The target is a NADAR domain-containing protein.

Target sequence: MRTETSVYVSMTDEENPLSTVSPQPFSLDDGEWPTAEHYVLAMQFEDPALRAEIRSVLDPQQARKLAKRHKRHLRSDWESVRRVYMTRAIYTRCLSHPASARALLETGDKRIVESSLYDYYWGCGRDGRGVNTYGEVLMDIREKLRSAGAVSPVPPASQTHAPPD

Starting nanobody, numbered sequentially like the target rather than by an antibody scheme: EVQLVESGGRLVRTGGSLRLSCAASGFTFSSYAMGWFRQAPGKEREVVAAISSKGRFKWHADSVKGRFTISRDNAKNTVYLQMNSLKPEDTAVYYCAASENYLLKEDSVDYWGQGTQVTVSS

Predicted structure:
Amino acid sequence: MRTETSVYVSMTDEENPLSTVSPQPFSLDDGEWPTAEHYVLAMQFEDPALRAEIRSVLDPQQARKLAKRHKRHLRSDWESVRRVYMTRAIYTRCLSHPASARALLETGDKRIVESSLYDYYWGCGRDGRGVNTYGEVLMDIREKLRSAGAVSPVPPASQTHAPPD
Amino acid sequence: EVQLVESGGRLVRTGGSLRLSCAASGFTFSSYAMGWFRQAPGKEREVVAAISSKGRFKWHADSVKGRFTISRDNAKNTVYLQMNSLKPEDTAVYYCAASENYLLKEDSVDYWGQGTQVTVSS
């Protein structure tokens, strides 16, 4: 049961614009990425050739399988950098796609929860004890988008003095 | 047995439009990425467009971007290529291709159609 205080997002839900697999391409680090999932999968590795190979796969699920085949080459600092790379991908996507930014802002002040039953880092896991890092990334970016709009040197063109919310 | 049967190729004038279809059978269509390749006389076969198994990810070659649109209907086991603003350079045999691998390059194609001729006249 969901309450009005929480929004649930699955990272693997291609229909949800807040997922990592949403088909909203963006440019980052001199590459064009089909999804945020592709970017984060590629950043698991330092080898530029492997990053390019992962970027070239059309479907994010197949890109995940490709990355798993190379798990022996996972960069040693992955656990320390993975949140930063996810944040860069989602933020860049929001800047590139107004619809992505709107979908995130439309969550209001609700807690955002990644609904994976098995991922205890990005999501909450089966027992709800996971870190929910993906939800935290989304909420951080939501707040950054609001702050950028609230302190604009030139107010956006809109109805007179109406705030966005 | 796997079959990919293209249709819709014909002679059209420069600036015209044409829609290619490819009917698939003999495999689980919704599990395969689909693509269109073309081969002009004296040239190597090249990928023109690709679409993921659920249709959410599409790719078009720069030479056709904005003019051609790939689509699919998984209920009808059919992939389409809508071709607008046709140029003489688009003259080629167009091939339907299927791959379980989403790297739609000639080496990764599992099944090919027989091809349909598109000719664009001045």

Nothing here has been measured; every structure and every effect on binding is a model's prediction.

Relative to the starting design, I51M+R56D in CDR2 makes the predicted interaction with the target weaker. Neither version can be placed reliably on the target, so contacts cannot explain the loss. The starting design remains the incumbent, the best design so far and the parent of the next mutant.

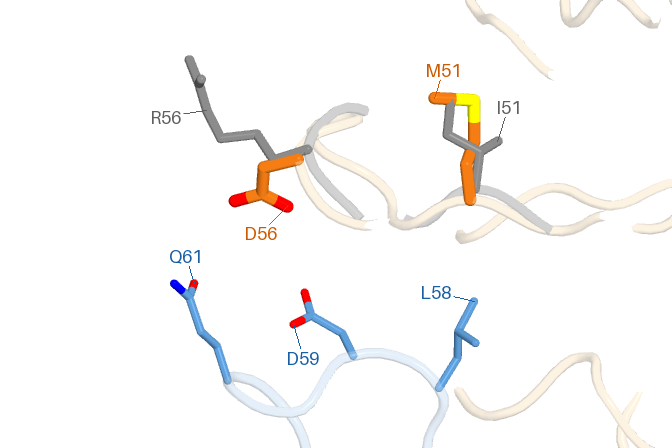
I51M+R56D is shown near target L58, D59 and Q61, with the old binder laid onto the new pose, old side chains gray, new ones orange and target residues blue. The close-ups each come from a single predicted structure, whose polar contacts are dashed; the discussion ignores those that don't recur across predictions.

Carrying S52R+E100R, the binder is predicted to bind worse than the incumbent. The swaps put long, positive side chains into CDR2 and CDR3, but with the binding mode still uncertain, neither can be tied to a particular contact. Both are dropped.

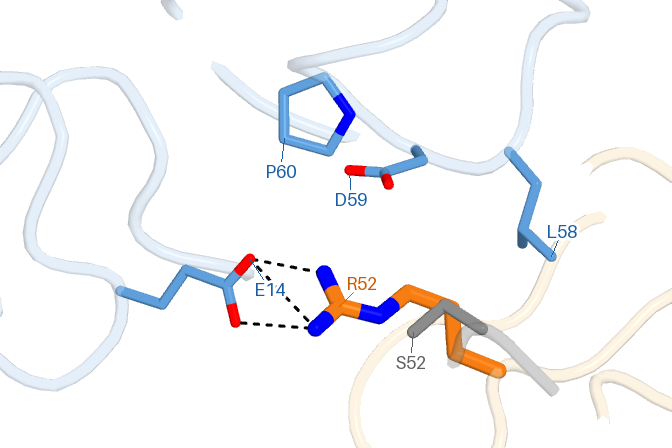
S52R is shown with target E14, L58, D59 and P60.

In the R56Y mutant, modelled recognition of the target improves over the incumbent. The binder now has a well-defined pose, in which Y56 of CDR2 lies against target E14 and E15 and hydrogen-bonds to E15. Arginine might seem the natural partner for this acidic loop, but tyrosine probably suits it by offering both a flat ring for the glutamates' carbon chains and a hydrogen-bond donor. This mutant becomes the incumbent.

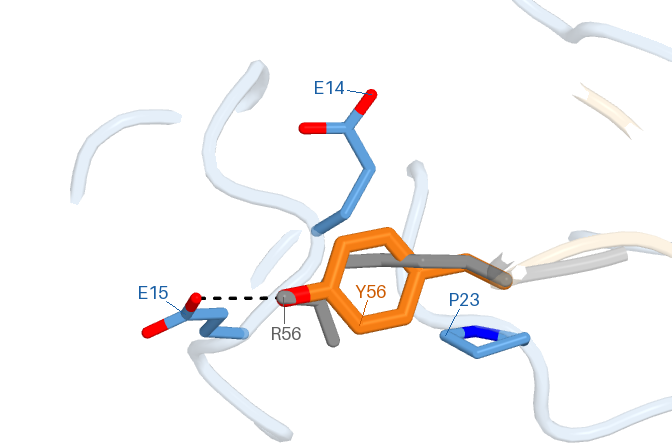
R56Y is shown with target E14, E15 and P23.

Relative to the incumbent, N101Y+L104R makes the nanobody a roughly equivalent binder in the prediction. In CDR3, N101 only grazes target Q62, whereas Y101 rests against target R69; position 104 brushes target S56 with either side chain. The pose moves, and binder S53 gains a hydrogen bond to target D59. These contacts bring no clear net benefit, and the incumbent stays.

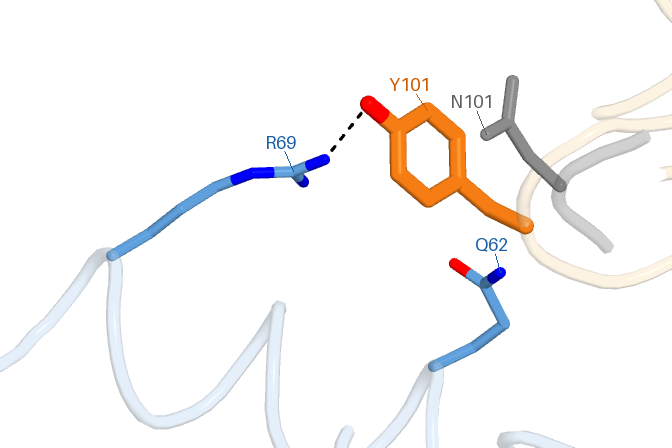
N101Y is shown with target Q62 and R69.

When introduced into the incumbent, N101E has essentially no effect on predicted binding. E101 sits more fully against target Q62 than the asparagine does and forms a salt bridge with target R69. The cost of stripping water from the charges may cancel their attraction. The binder keeps N101.

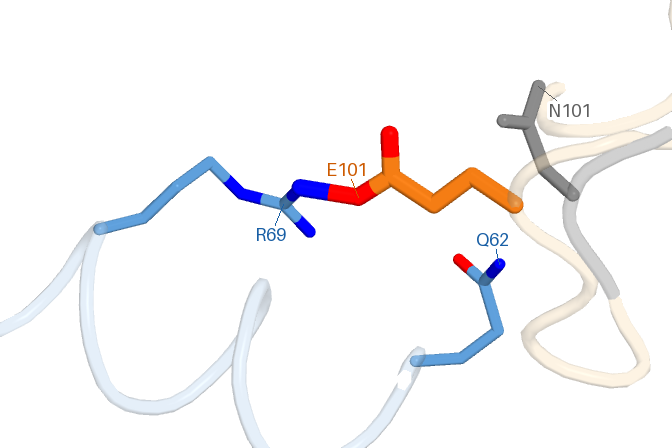
N101E is shown with target Q62 and R69.

After Y56N+K58R, computed binding deteriorates. In the incumbent, Y56 engages target E14 and E15, while binder K58 only skims target L58; the mutant has no dependable pose. Losing the tyrosine ring is the likelier cause, given what R56Y achieves alone, though the swaps are not tested separately. Neither is kept.

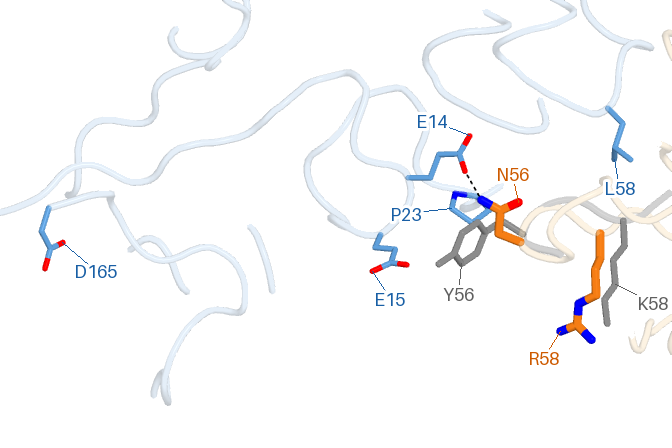
Y56N+K58R is shown with target E14, E15, P23, L58 and D165.

Relative to the incumbent, F57Y+D107E makes the predicted interaction stronger. F57 in CDR2 nestles among target E14, P23, T35, L58 and P60. In a shifted pose, Y57 keeps most of these neighbours, trades target E14 for D59 and hydrogen-bonds to the backbone of target V21. The added hydroxyl plausibly anchors a ring that already fits this largely nonpolar patch. Position 107 in CDR3 makes no lasting contact either way, although an indirect contribution is possible. Both swaps are carried forward.

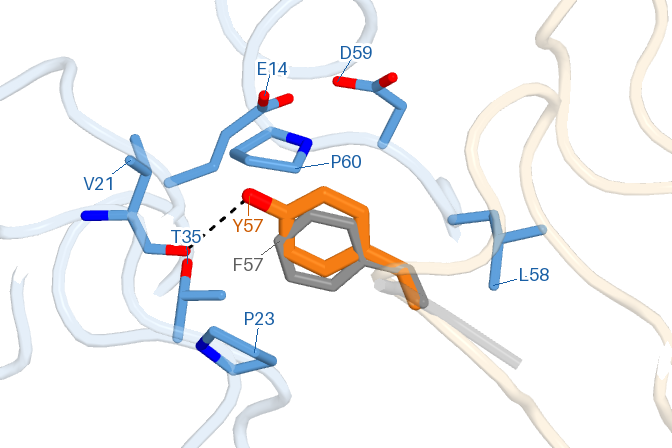
F57Y is shown with target E14, V21, P23, T35, L58, D59 and P60.

Carrying Y56E+L103K, the binder is expected to bind far worse than the incumbent. The packing and hydrogen bond of Y56 disappear, and E56 brings a negative charge close to target E14. In CDR3, K103 gains a salt bridge with target E53 where L103 has no stable contact. Lost packing and repulsion at the acidic loop probably outweigh that bridge, and the pair is discarded.

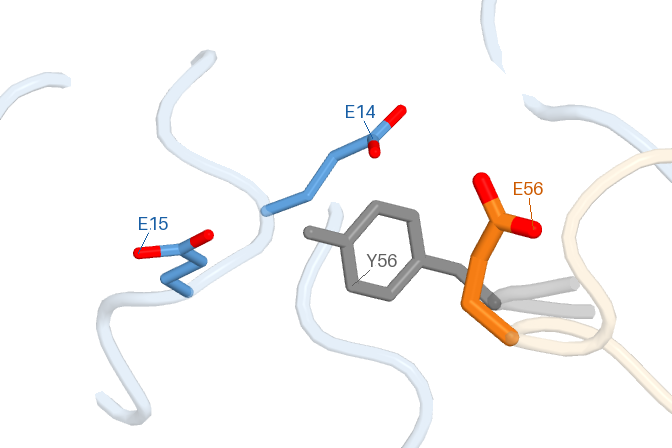
Y56E is shown with target E14 and E15.

In the A50K+S52Y mutant, predicted recognition is far poorer than in the incumbent. Both original CDR2 residues are small and face target L58, with S52 lying against it and A50 just reaching it. With the larger side chains, the binder can no longer be placed with confidence. Crowding around target L58 is a reasonable inference, but either swap could be responsible. The incumbent stands.

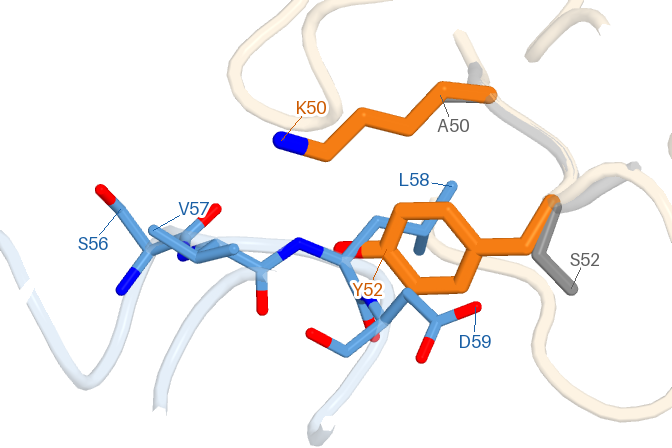
A50K+S52Y is shown with target S56, V57, L58 and D59, with the mutant laid onto the earlier design's pose.

Relative to the incumbent, A50V makes the nanobody a poorer binder in the model. Valine turns alanine's marginal contact with target L58 into real packing, which looks attractive, so the contacts alone do not explain the loss. The branched side chain may take up room that the target leucine or neighbouring binder residues need. A50 stays.

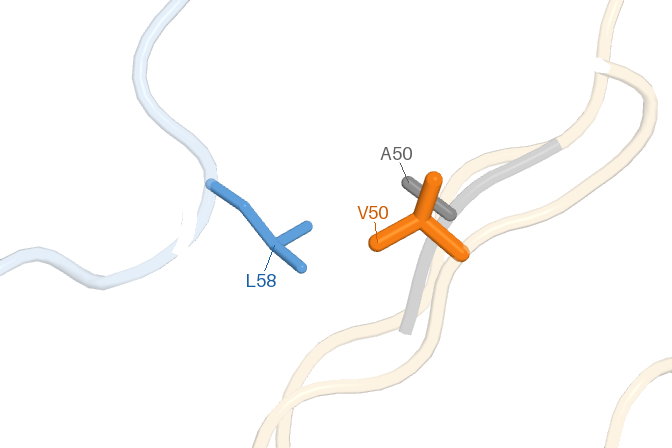
A50V is shown with target L58.

When introduced into the incumbent, A33I+Y57F impairs predicted binding. In CDR1, I33 reaches target Q62, whereas A33 has no persistent contact. F57 occupies the same patch as the tyrosine and also meets target E14, but loses the hydrogen bond to the backbone of target V21. This again suggests that the hydroxyl matters, although both comparisons at position 57 include a second swap. The binder retains A33 and Y57.

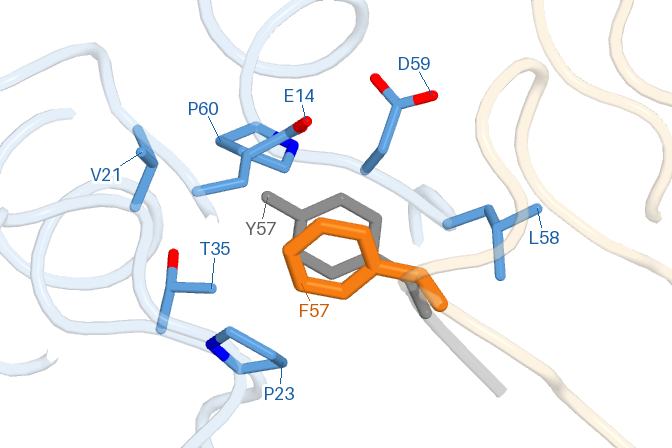
Y57F is shown with target E14, V21, P23, T35, L58, D59 and P60.

After S52F, modelled binding deteriorates sharply. S52 fits against target L58, and with phenylalanine in its place no reliable pose emerges. Here the loss belongs to position 52 alone. Arginine and tyrosine at this position also appear in losing mutants, which fits a site with little room for bulk. The serine is kept.

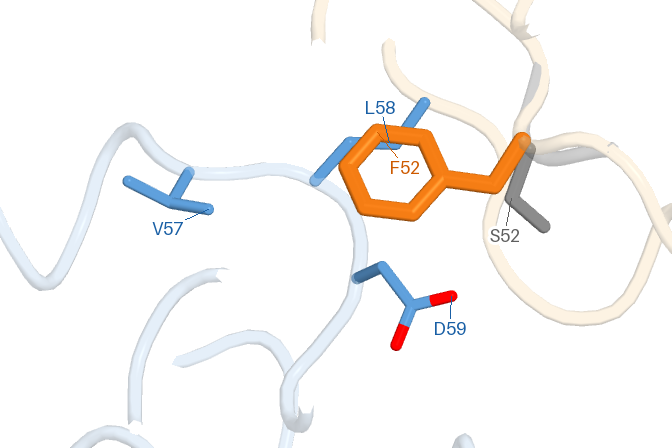
S52F is shown with target V57, L58 and D59, with the mutant laid onto the earlier design's pose.

Relative to the incumbent, L103F+L104P makes the predicted interaction much stronger. Neither CDR3 leucine holds a steady contact in the incumbent. In the mutant the pose shifts, the backbone of F103 hydrogen-bonds to the backbone of target L58, and P104 lightly touches target S56. The flanking binder residues also engage: Y102 settles against target L66, and K105 forms a salt bridge with target E53. Since the gains come mostly from backbone and neighbours, the swaps probably act by reshaping the loop, perhaps with proline limiting its flexibility. Neither can be credited alone, and both pass into the new incumbent.

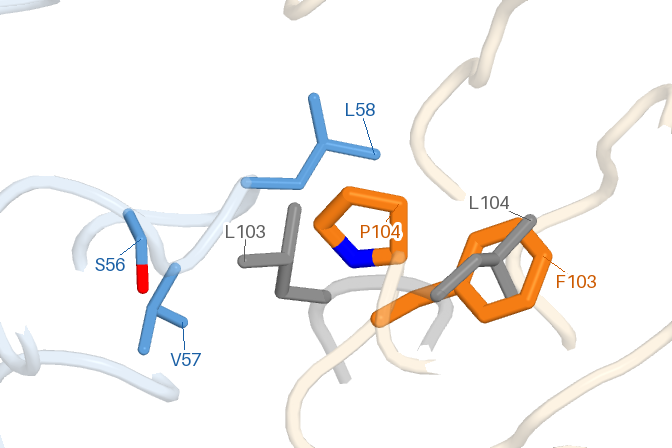
L103F+L104P is shown with target S56, V57 and L58.

Carrying E100K, the binder is predicted to bind worse than the incumbent. E100 in CDR3 makes only glancing contact with target Q62, and K100 has no consistent partner on the target. So small a change hardly explains the result; the charge reversal may disturb the loop or its electrostatic surroundings. E100 remains.

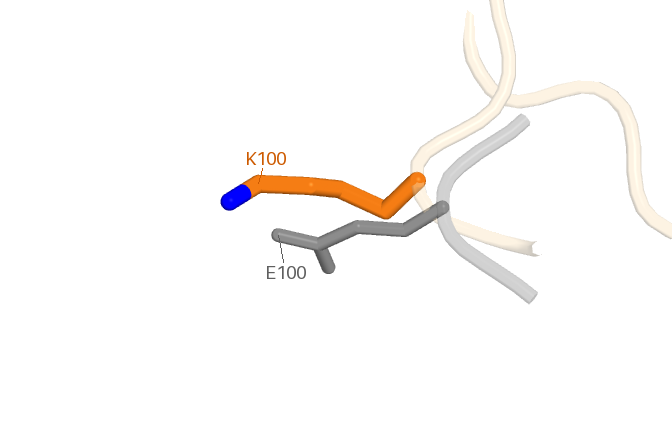
E100K is shown with no target residue close enough to be drawn.

In the E106P mutant, computed recognition is poorer than in the incumbent. Neither residue at this CDR3 position holds a contact with the target, yet the pose changes. The binder loses the packing of Y102 against target L66, the backbone hydrogen bond from F103 to target L58 and the salt bridge from K105 to target E53. Proline here probably distorts the loop shape that supports those contacts, and the swap is rejected.

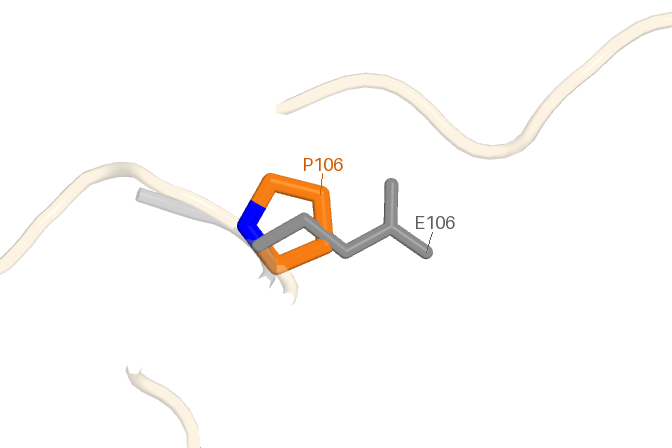
E106P is shown on its own, as no target residue lies near enough to draw.

The best design overall carries R56Y+F57Y+L103F+L104P+D107E. It is predicted to bind far better than the starting design, with a confidently modelled interface.

Final sequence: EVQLVESGGRLVRTGGSLRLSCAASGFTFSSYAMGWFRQAPGKEREVVAAISSKGYYKWHADSVKGRFTISRDNAKNTVYLQMNSLKPEDTAVYYCAASENYFPKEESVDYWGQGTQVTVSS

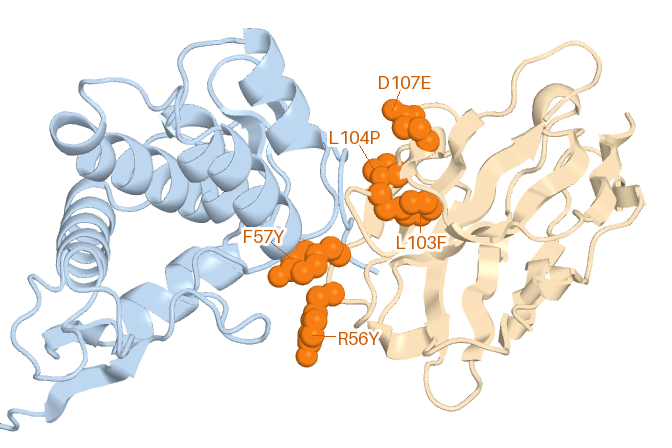
The whole final complex is shown with the target pale blue, the binder pale orange and the side chains that differ from the start as orange spheres.

The predictions favor an interface shared between CDR2 and CDR3. In CDR2, they favor tyrosine at binder position 56 against target E14 and E15, with binder K54 supplying a salt bridge to E14. Tyrosine also appears preferable at 57, where its ring covers the patch around target P23, T35, L58 and P60 and it can hydrogen-bond to the backbone of target V21. Binder positions 50 and 52, facing target L58, fare best as the small alanine and serine.

In CDR3, loop shape seems to matter most. With F103 and P104 together, the binder's backbone pairs with that of target L58, the aromatic Y102 lies against target V57, Q62, L66 and R69, and the positive K105 reaches target E53. Extra contacts from binder position 101 bring no evident gain. The predictions argue against bulk at binder positions 50 and 52, lysine at 100 and proline at 106, and, on the evidence of paired swaps, against an acidic or small polar residue at 56.